# Reshaping a minibinder for a fungal BAH domain-containing protein

The target is a BAH domain-containing protein from fungi.

Target sequence: MADAETCELSASHPPKPAATKSFTALLPEIKHQLIHLRHDHDKHEPEYFQDVAALSDVDLTAFDSDDIVAVRAGKVAYGVLIFGKVRLGKSNGGYIFVRWFVGGDDLDGDGVVEASEGEVEYKFHSFYTEDRHDAKPGERKYRAIMGEADELFFFSE

Starting minibinder, 65 residues: RFLTEEDIREDLPDLERAILKWMLLIYESQPGMSPEALFEYFLGQFSSPEMREAFLEAWQKYFEQ

The two are predicted to dock like this:
């Protein structure tokens, strides 16, 4: 994993304009990457997405920025990392955790103060996936779909 | 024939390329979906006027050749 940058995250809070604007700009890529991630995992370990196995790719990605229920943000070199909890509206209480980046010199965490329009960069990073090496027989070992009670935390790309 | 990976040029703007890649994955995973149904699906995915206009321009460019 080449992403070595870590940071201290804000407390969890509702999305602010910079988070919704950046998520919206990245939305086509986020949807593409989620479909791709499920297809890849289903080849070898379908348990990752078993909670949404009945959803078509269309229904899996039936979300937009209005489905962001919480974010946490952290300052890094040249920008801000944003972690979002996004409701999957067609699922039975499922969520994804998404990590993305907003680049610019004058950014404040999660978009309180933003750089000028032409100086902001958006980049998708990753989704959270869980591989519990300590899982015992009968315990869930792999998941990509979070529940309503799961709270955001830092995860690597 | 509908969109293929060969139709997605590497020199396209990032947004247009992402839209086309997303459309390709949906089309490949649901091969019974007609072009008209696909158009209506994607038209409904863009809540902002700017994103919707970008989609419409991409659709026209790649399906009216």
């Amino acid at each position: 994993m080449a992403d070595a940058e870590t940071c201290e995250l804000s407390a969890s809070h509702p999305p602010k304009p910079a988070a919704t604007k950046s998520f919206t700009a990245l939305l086509p890529e986020i949807k593409h990457q989620l479909i791709h991630l499920r297809h890849d995992h289903d080849k070898h370990e379908p348990e990752y997405f078993q909670d949404v196995a009945a959803l078509s790719d269309v229904d899996l990605t039936a979300f937009d920025s209005d489905d962001i229920v919480a974010v946490r943000a952290g300052k890094v070199a040249y920008g801000v990392l944003i972690f979002g909890k996004v409701r999957l509206g067609k699922s039975n209480g499922g969520y994804i955790f998404v990590r993305w980046f907003v680049g610019g010199d004058d950014l404040d965490g999660d978009g309180v103060v933003e750089a000028s329009e032409g100086e902001v960069e958006y980049k998708f990073h990753s989704f959270y996936t869980e591989d519990r090496h300590d899982a015992k027989p009968g315990e869930r070992k792999y998941r990509a779909i979070m529940g309503e009670a799961d709270e955001l935390f830092f995860f690597s790309e | 024939r509908f969109l293929t990976e060969e139709d997605i040029r590497e020199d396209l703007p990032d947004l247009e390329r992402a839209i086309l890649k997303w459309m390709l994955l949906i089309y490949e995973s649901q091969p019974g979906m007609s072009p008209e149904a696909l158009f209506e699906y994607f038209l409904g995915q863009f809540s902002s006027p700017e994103m919707r206009e970008a989609f419409l321009e991409a659709w026209q460019k790649y399906f009216e050749q």

Every structure and every effect on binding here is a computer prediction, not a measurement.

## The binder's first helix and its neighbours

Is L15E/A18G/L25P predicted to out-bind the starting design, our first parent sequence? All three positions lie in the binder's first helix and have no assignable contacts, because the parent cannot be placed reliably on the target.

No, it is predicted to fall short, and its placement is uncertain too. Glycine and proline both tend to destabilize helices, which may be the trouble.

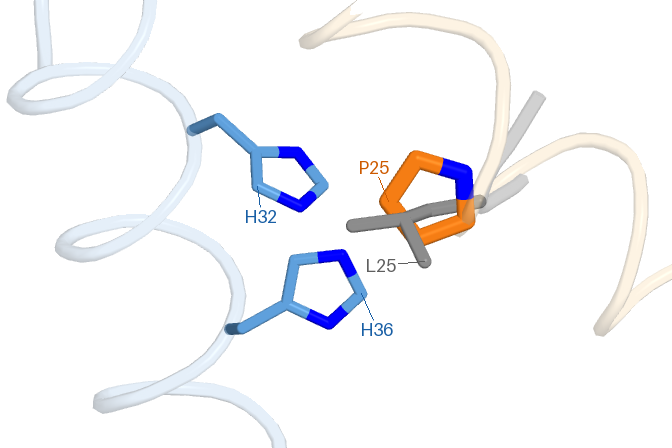
L25P near target His32 and His36, with the parent laid onto the mutant's pose, the old side chain gray, the new one orange and target residues blue. Here and below, any dashes link polar atoms that lie close in one sampled model; a bond that most other predictions lack is treated as absent in the text.

Is A18I/I19L/Q45R bad news for binding? Binder Ala18 and Ile19 sit in the first helix and Gln45 in the second, none with a known partner.

Yes, the prediction is bad news. The mutant finds no dependable binding position, so contacts cannot tell us why.

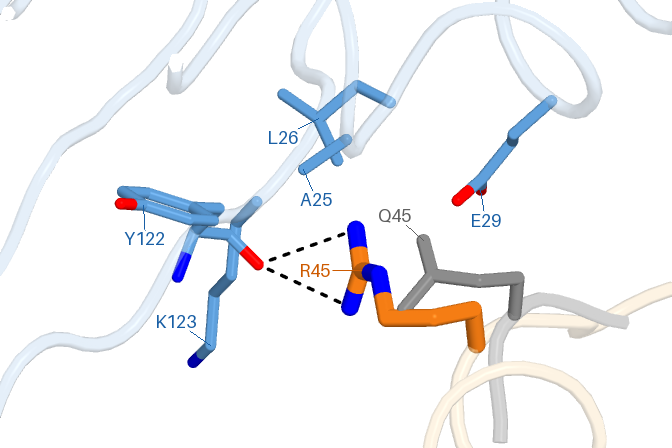
Q45R near target Ala25, Leu26, Glu29, Tyr122 and Lys123, with the parent laid onto the mutant's pose.

Is L15G/L25Y a favourable change? It replaces two leucines in the binder's first helix, neither with defined contacts.

No, it is predicted to be unfavourable, and the docking remains unresolved. Glycine may loosen the helix, but its effect cannot be separated from the tyrosine's.

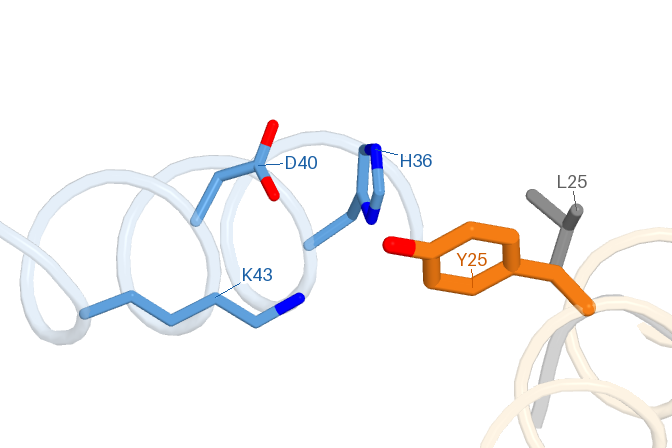
L25Y near target His36, Asp40 and Lys43, with the parent laid onto the mutant's pose.

What does I26L/Q30F/F46M do to binding? Binder Ile26 is in the first helix, while Gln30 and Phe46 are in loops, all without established partners.

It impairs predicted binding. Reshuffling these side chains and adding a nonpolar one yields no trustworthy interface to interpret.

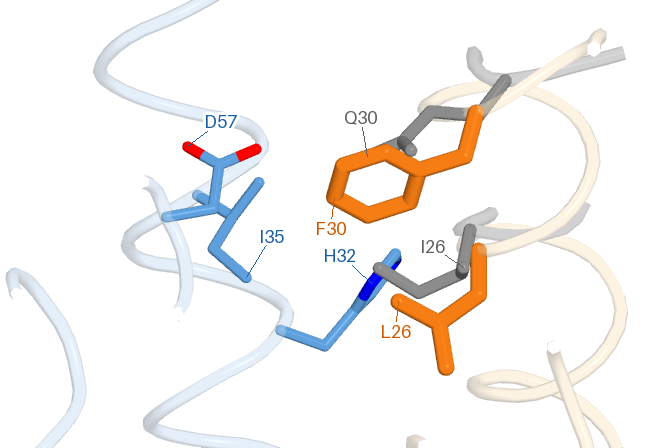
I26L and Q30F near target His32, Ile35 and Asp57, with the parent laid onto the mutant's pose.

How does predicted affinity change with K21L? This removes a positive charge from the binder's first helix, at a site whose contacts are unknown.

Predicted affinity falls. The binder still has no clear place on the target, leaving the cause open.

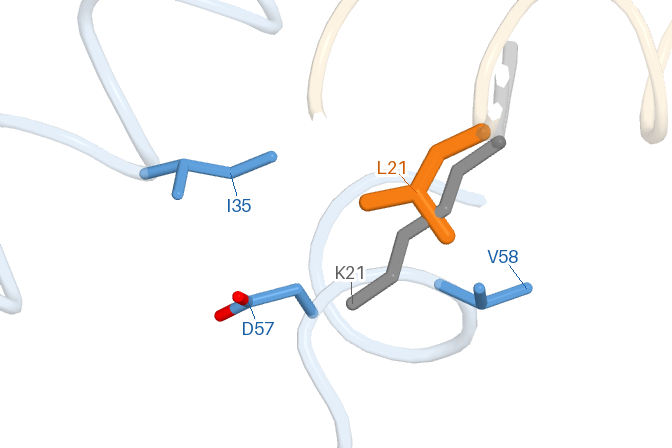
K21L near target Ile35, Asp57 and Val58, with the parent laid onto the mutant's pose.

Can L15F/F46L/M51F out-bind the parent sequence in the model? It alters binder Leu15 in the first helix, Phe46 in a loop and Met51 in the third helix, none with reliable contacts.

No, it is computed to fall short. Trading one hydrophobic residue for another leaves the placement in doubt and the loss unexplained.

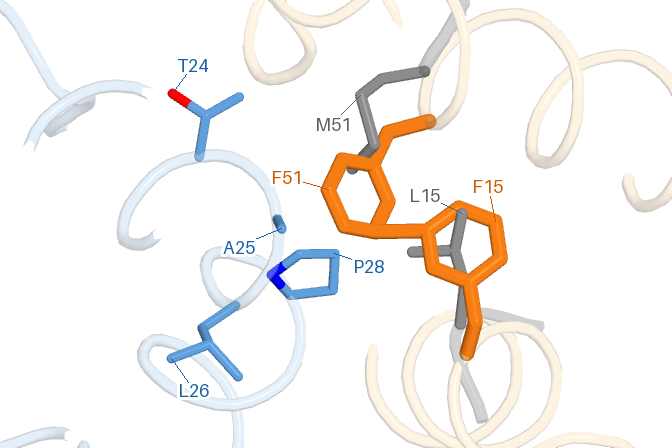
M51F and L15F with target Thr24, Ala25, Leu26 and Pro28.

Is L25D bad news for binding? It turns binder Leu25, a first-helix residue with no assigned partner, into a short, acidic aspartate.

No, it is very good news: predicted binding improves greatly, and this mutant becomes the parent sequence. The binder now settles against a mostly helical patch of the target, where its Asp25 hydrogen-bonds to target His32 and rests against Ile35. A carboxylate can accept a hydrogen bond from histidine, which a leucine side chain cannot, and this directional contact plausibly fixes the binder's orientation.

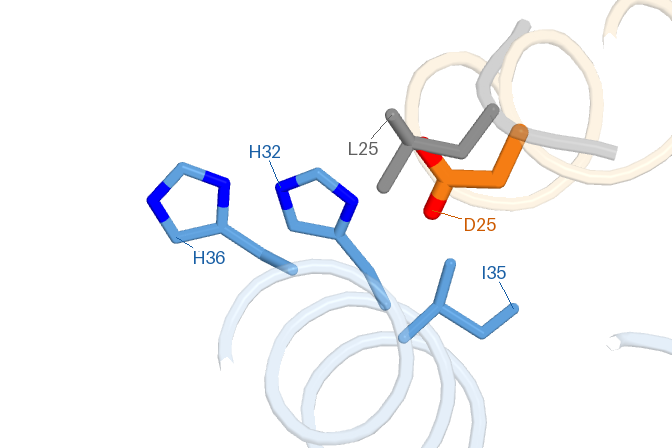
L25D with target His32, Ile35 and His36.

## Around target His32 and Pro28

Is K21Q/D25F a favourable change? In the binder's first helix, Lys21 lies against target His32, while Asp25 bonds to that histidine and touches Ile35.

No, it is predicted to be strongly unfavourable, and the defined binding position disappears. Phenylalanine cannot replace the aspartate's hydrogen bond, which is the likeliest cause, although K21Q may contribute.

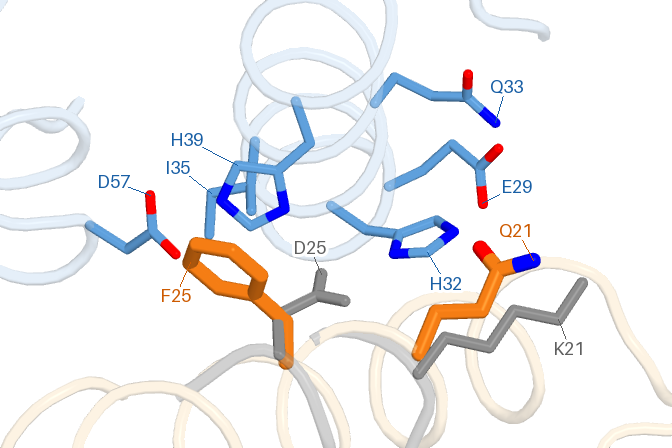
D25F and K21Q near target Glu29, His32, Gln33, Ile35, His39 and Asp57, with the mutant laid onto the parent's pose.

What does I19F/Q30N do to binding? Binder Ile19, in the first helix, sits against target Pro28, and the binder's loop residue Gln30 just grazes target Val58.

It severely impairs predicted binding, and the mutant no longer docks convincingly. A phenyl ring may be too bulky beside Pro28, or the shorter asparagine may serve the loop poorly.

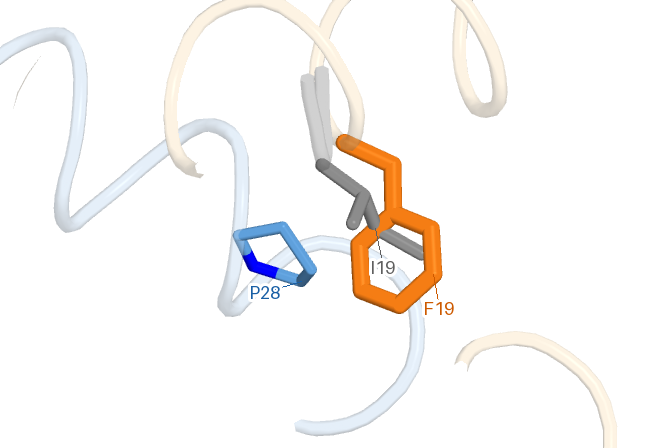
I19F with target Pro28.

How does predicted affinity respond to L3D/K21L/M51Q? Binder Leu3, in a loop, makes no lasting target contact. Lys21 in the first helix touches target His32, and Met51 in the third touches target Pro28.

Predicted affinity rises, and all three mutations enter the parent sequence. Binder Gln51 now hydrogen-bonds to the backbone of target Thr24, Leu21 keeps the His32 contact, and Asp3 stays off the interface. The bond made by glutamine's amide is an attractive explanation, but no mutant isolates it. K21L alone hurt the starting design, so either its effect depends on context or its companions outweigh it.

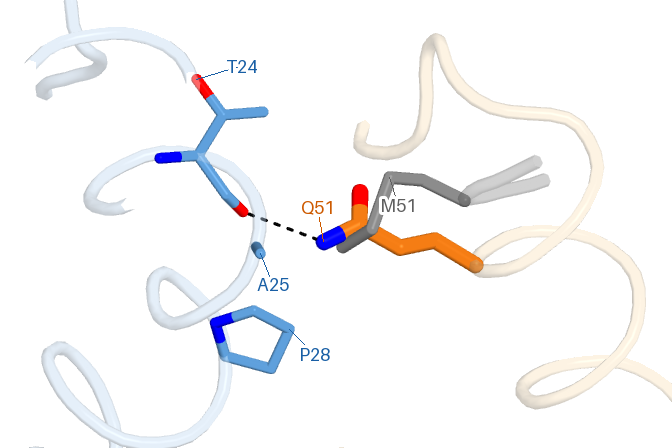
M51Q with target Thr24, Ala25 and Pro28.

## Target Asp57, Val58 and the surrounding surface

Is Y62Q expected to out-bind the parent sequence? Binder Tyr62 lies late in the third helix, with no persistent target contact.

No, it falls short in the prediction. Gln62 does not engage the target either, but elsewhere binder Gln30 loses touch with target Val58 and binder Asp25 gains packing against target His32. The tyrosine may support the binder's own fold and so shape the interface indirectly.

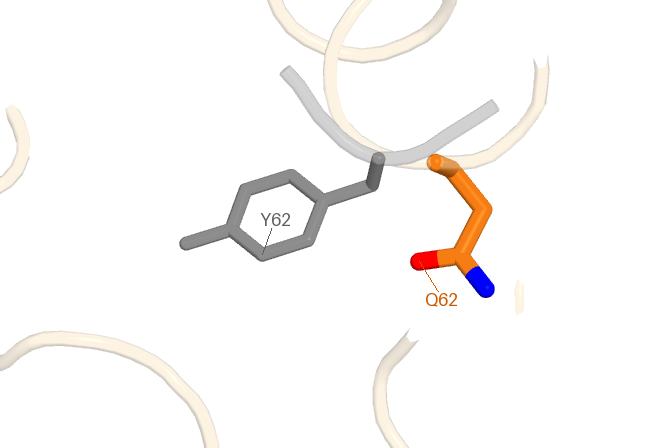
Y62Q, with no target residue near enough to draw.

Is I26V/Y41V/F46W bad news for binding? Binder Ile26 in the first helix meets target Asp57 and Val58, and Tyr41 in the second also meets Val58. The binder's loop residue Phe46 brushes target Pro28.

Yes, it is very bad news for predicted binding, and no reliable docking survives. Two smaller side chains probably strip packing from Val58, though the larger tryptophan could also disturb the fit.

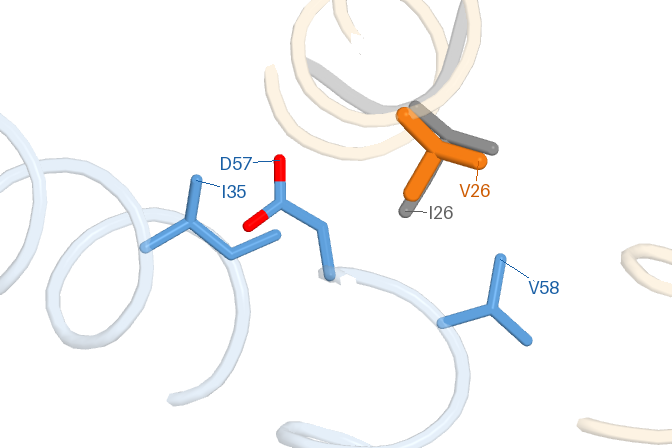
I26V with target Ile35, Asp57 and Val58.

Is E5N/A18M/S29Y a favourable change? Binder Glu5 is a loop residue without a regular partner. In the first helix, Ala18 nestles against target Pro28 and Glu29, and Ser29 touches and hydrogen-bonds to target Asp57.

No, it is computed to be highly unfavourable. Binder Met18 keeps only the Glu29 contact, Tyr29 leaves Asp57 for target Ile35 and His39, and Asn5 remains unengaged. The lost contacts suggest that positions 18 and 29 suit small residues, though neither is tested alone.

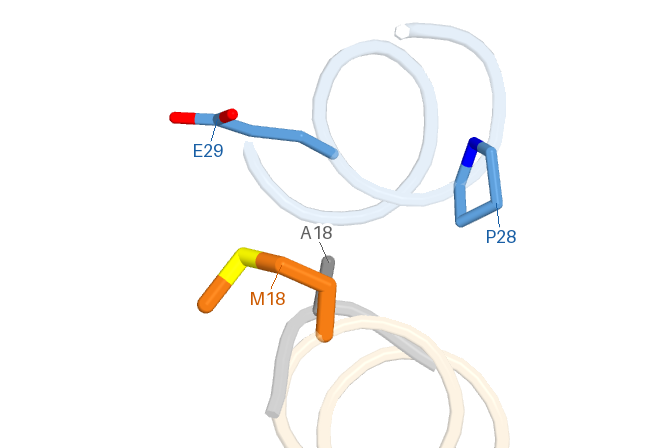
A18M with target Pro28 and Glu29.

What does I19L/D25R/I26M do to binding? Along the binder's first helix, Ile19 contacts target Pro28, Asp25 contacts His32 and Ile35, and Ile26 contacts Asp57 and Val58.

It sharply impairs predicted binding and leaves the binder without a clear position. Long, positive arginine is a poor substitute for aspartate beside His32, making it the main suspect, but replacing both isoleucines may also spoil the packing.

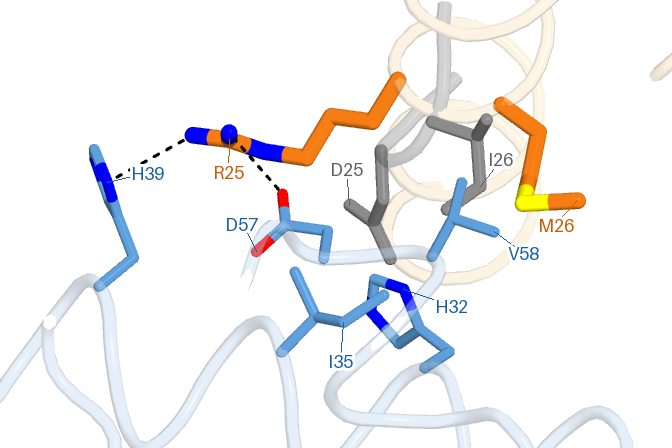
D25R and I26M with target His32, Ile35, His39, Asp57 and Val58.

## The edges of the interface

How does predicted affinity change with Q60K? Binder Gln60 is in the third helix and has no stable contact with the target.

Predicted affinity holds about steady, and the parent sequence stays. Lys60 also lacks a target partner, so its charge presumably has little to act on.

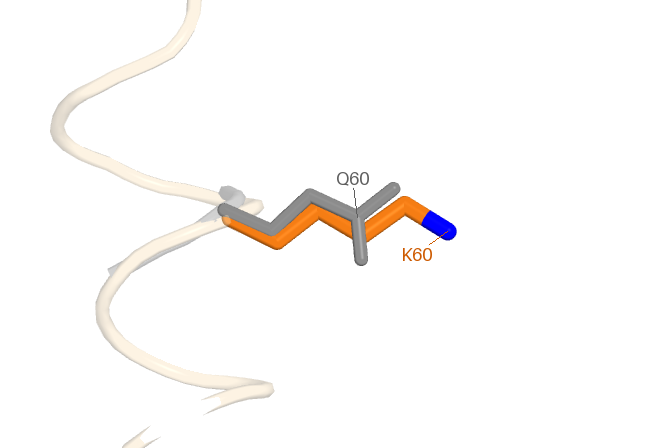
Q60K, with no target residue near enough to draw.

Can Q30E/A58V out-bind the parent sequence in the model? The binder's loop residue Gln30 rests on target Val58, while its third-helix Ala58 makes no consistent target contact.

Yes, it is predicted to, and both mutations are carried forward. Binder Glu30 still rests on target Val58, and the binder's new valine stays off the interface. The contacts do not explain the gain, which might come from the added charge or a change within the binder.

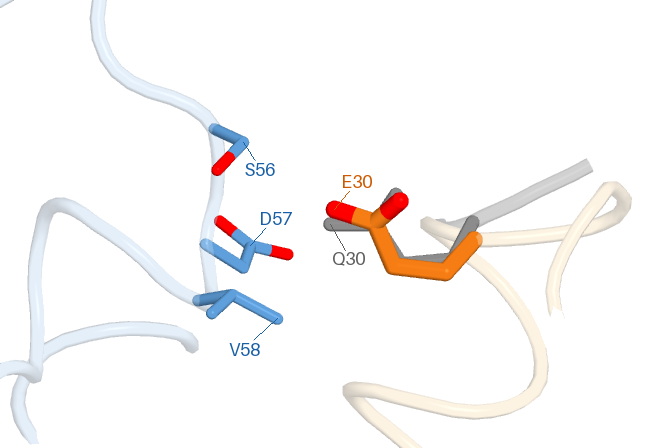
Q30E with target Ser56, Asp57 and Val58.

Is K61Q bad news for binding? Binder Lys61, in the third helix, has no sustained contact with the target.

No, the prediction is neither good nor bad, and the mutation is not kept. Gln61 is equally unengaged, so the charge here probably matters little.

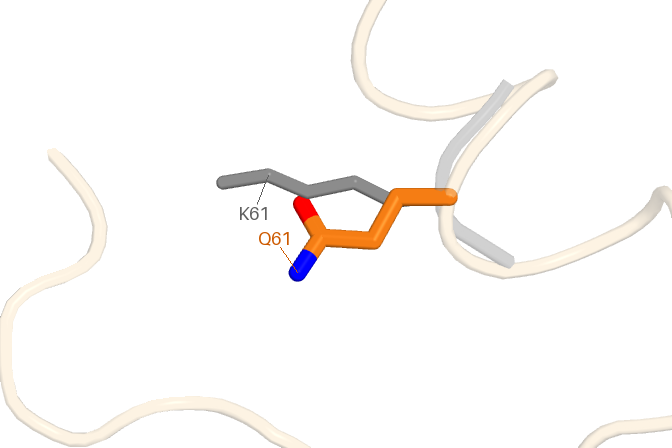
K61Q, with no target residue near enough to draw.

Is L15M/I19L/L21V a favourable change? In the binder's first helix, Leu15 skims target Ala25 and Pro28, Ile19 presses on Pro28, and Leu21 lies against His32.

No, it is predicted to be very unfavourable. Binder Leu19 and Val21 keep the same partners, while Met15 lightly touches target Ala25 and Tyr122. Binder Trp22 and Asp25 gain packing against target His32, but binder Ala18 loses target Pro28. This suggests that even conservative swaps can together nudge the helix into a poorer fit.

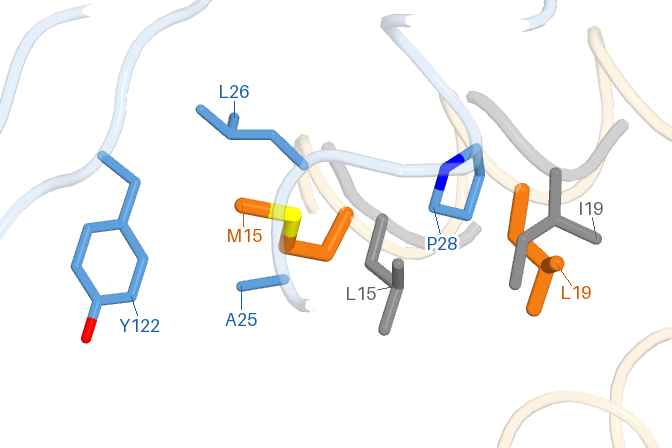
L15M and I19L with target Ala25, Leu26, Pro28 and Tyr122.

## The interface as a whole

The best design carries L3D/K21L/L25D/Q30E/M51Q/A58V. It has a confidently modelled interface and is predicted to bind far better than the start.

Final sequence: RFDTEEDIREDLPDLERAILLWMLDIYESEPGMSPEALFEYFLGQFSSPEQREAFLEVWQKYFEQ

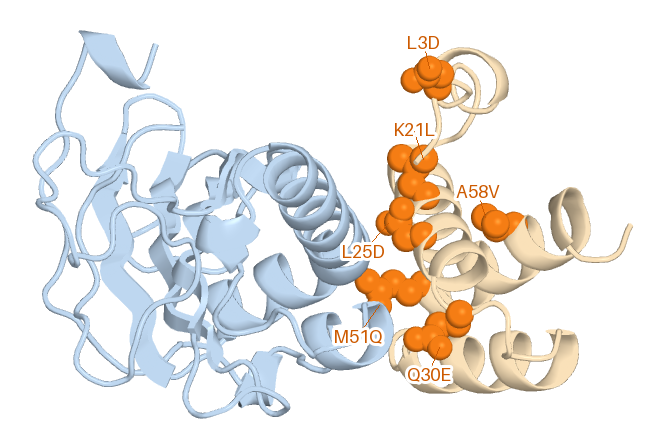
The final complex, with the target pale blue, the binder pale orange and side chains that differ from the start as orange spheres.

Above all, the predictions favour aspartate at binder position 25, hydrogen-bonded to target His32 and lying against Ile35. L25D is the only mutation shown to help on its own. No design with leucine, proline, tyrosine, phenylalanine or arginine there docks reliably, although the last four came with other mutations.

Around that anchor, the favoured design uses closely fitted, largely nonpolar side chains. Binder Ala18, Ile19 and Trp22 cover target Pro28, binder Leu21 meets target His32, and binder Ile26 and Tyr41, joined by Glu30, cover target Val58. Polar side chains add three hydrogen bonds: binder Ser29 to target Asp57, binder Gln45 to target Lys31, and binder Gln51 to the backbone of target Thr24.

The predictions argue against enlarging binder Ala18 and Ser29, shrinking Ile26 and Tyr41, or reshaping Leu15, Ile19 and Leu21, though each warning rests on combined mutations. Away from the interface, they tolerate the polar swaps tried at binder positions 60 and 61 but favour keeping the aromatic Tyr62.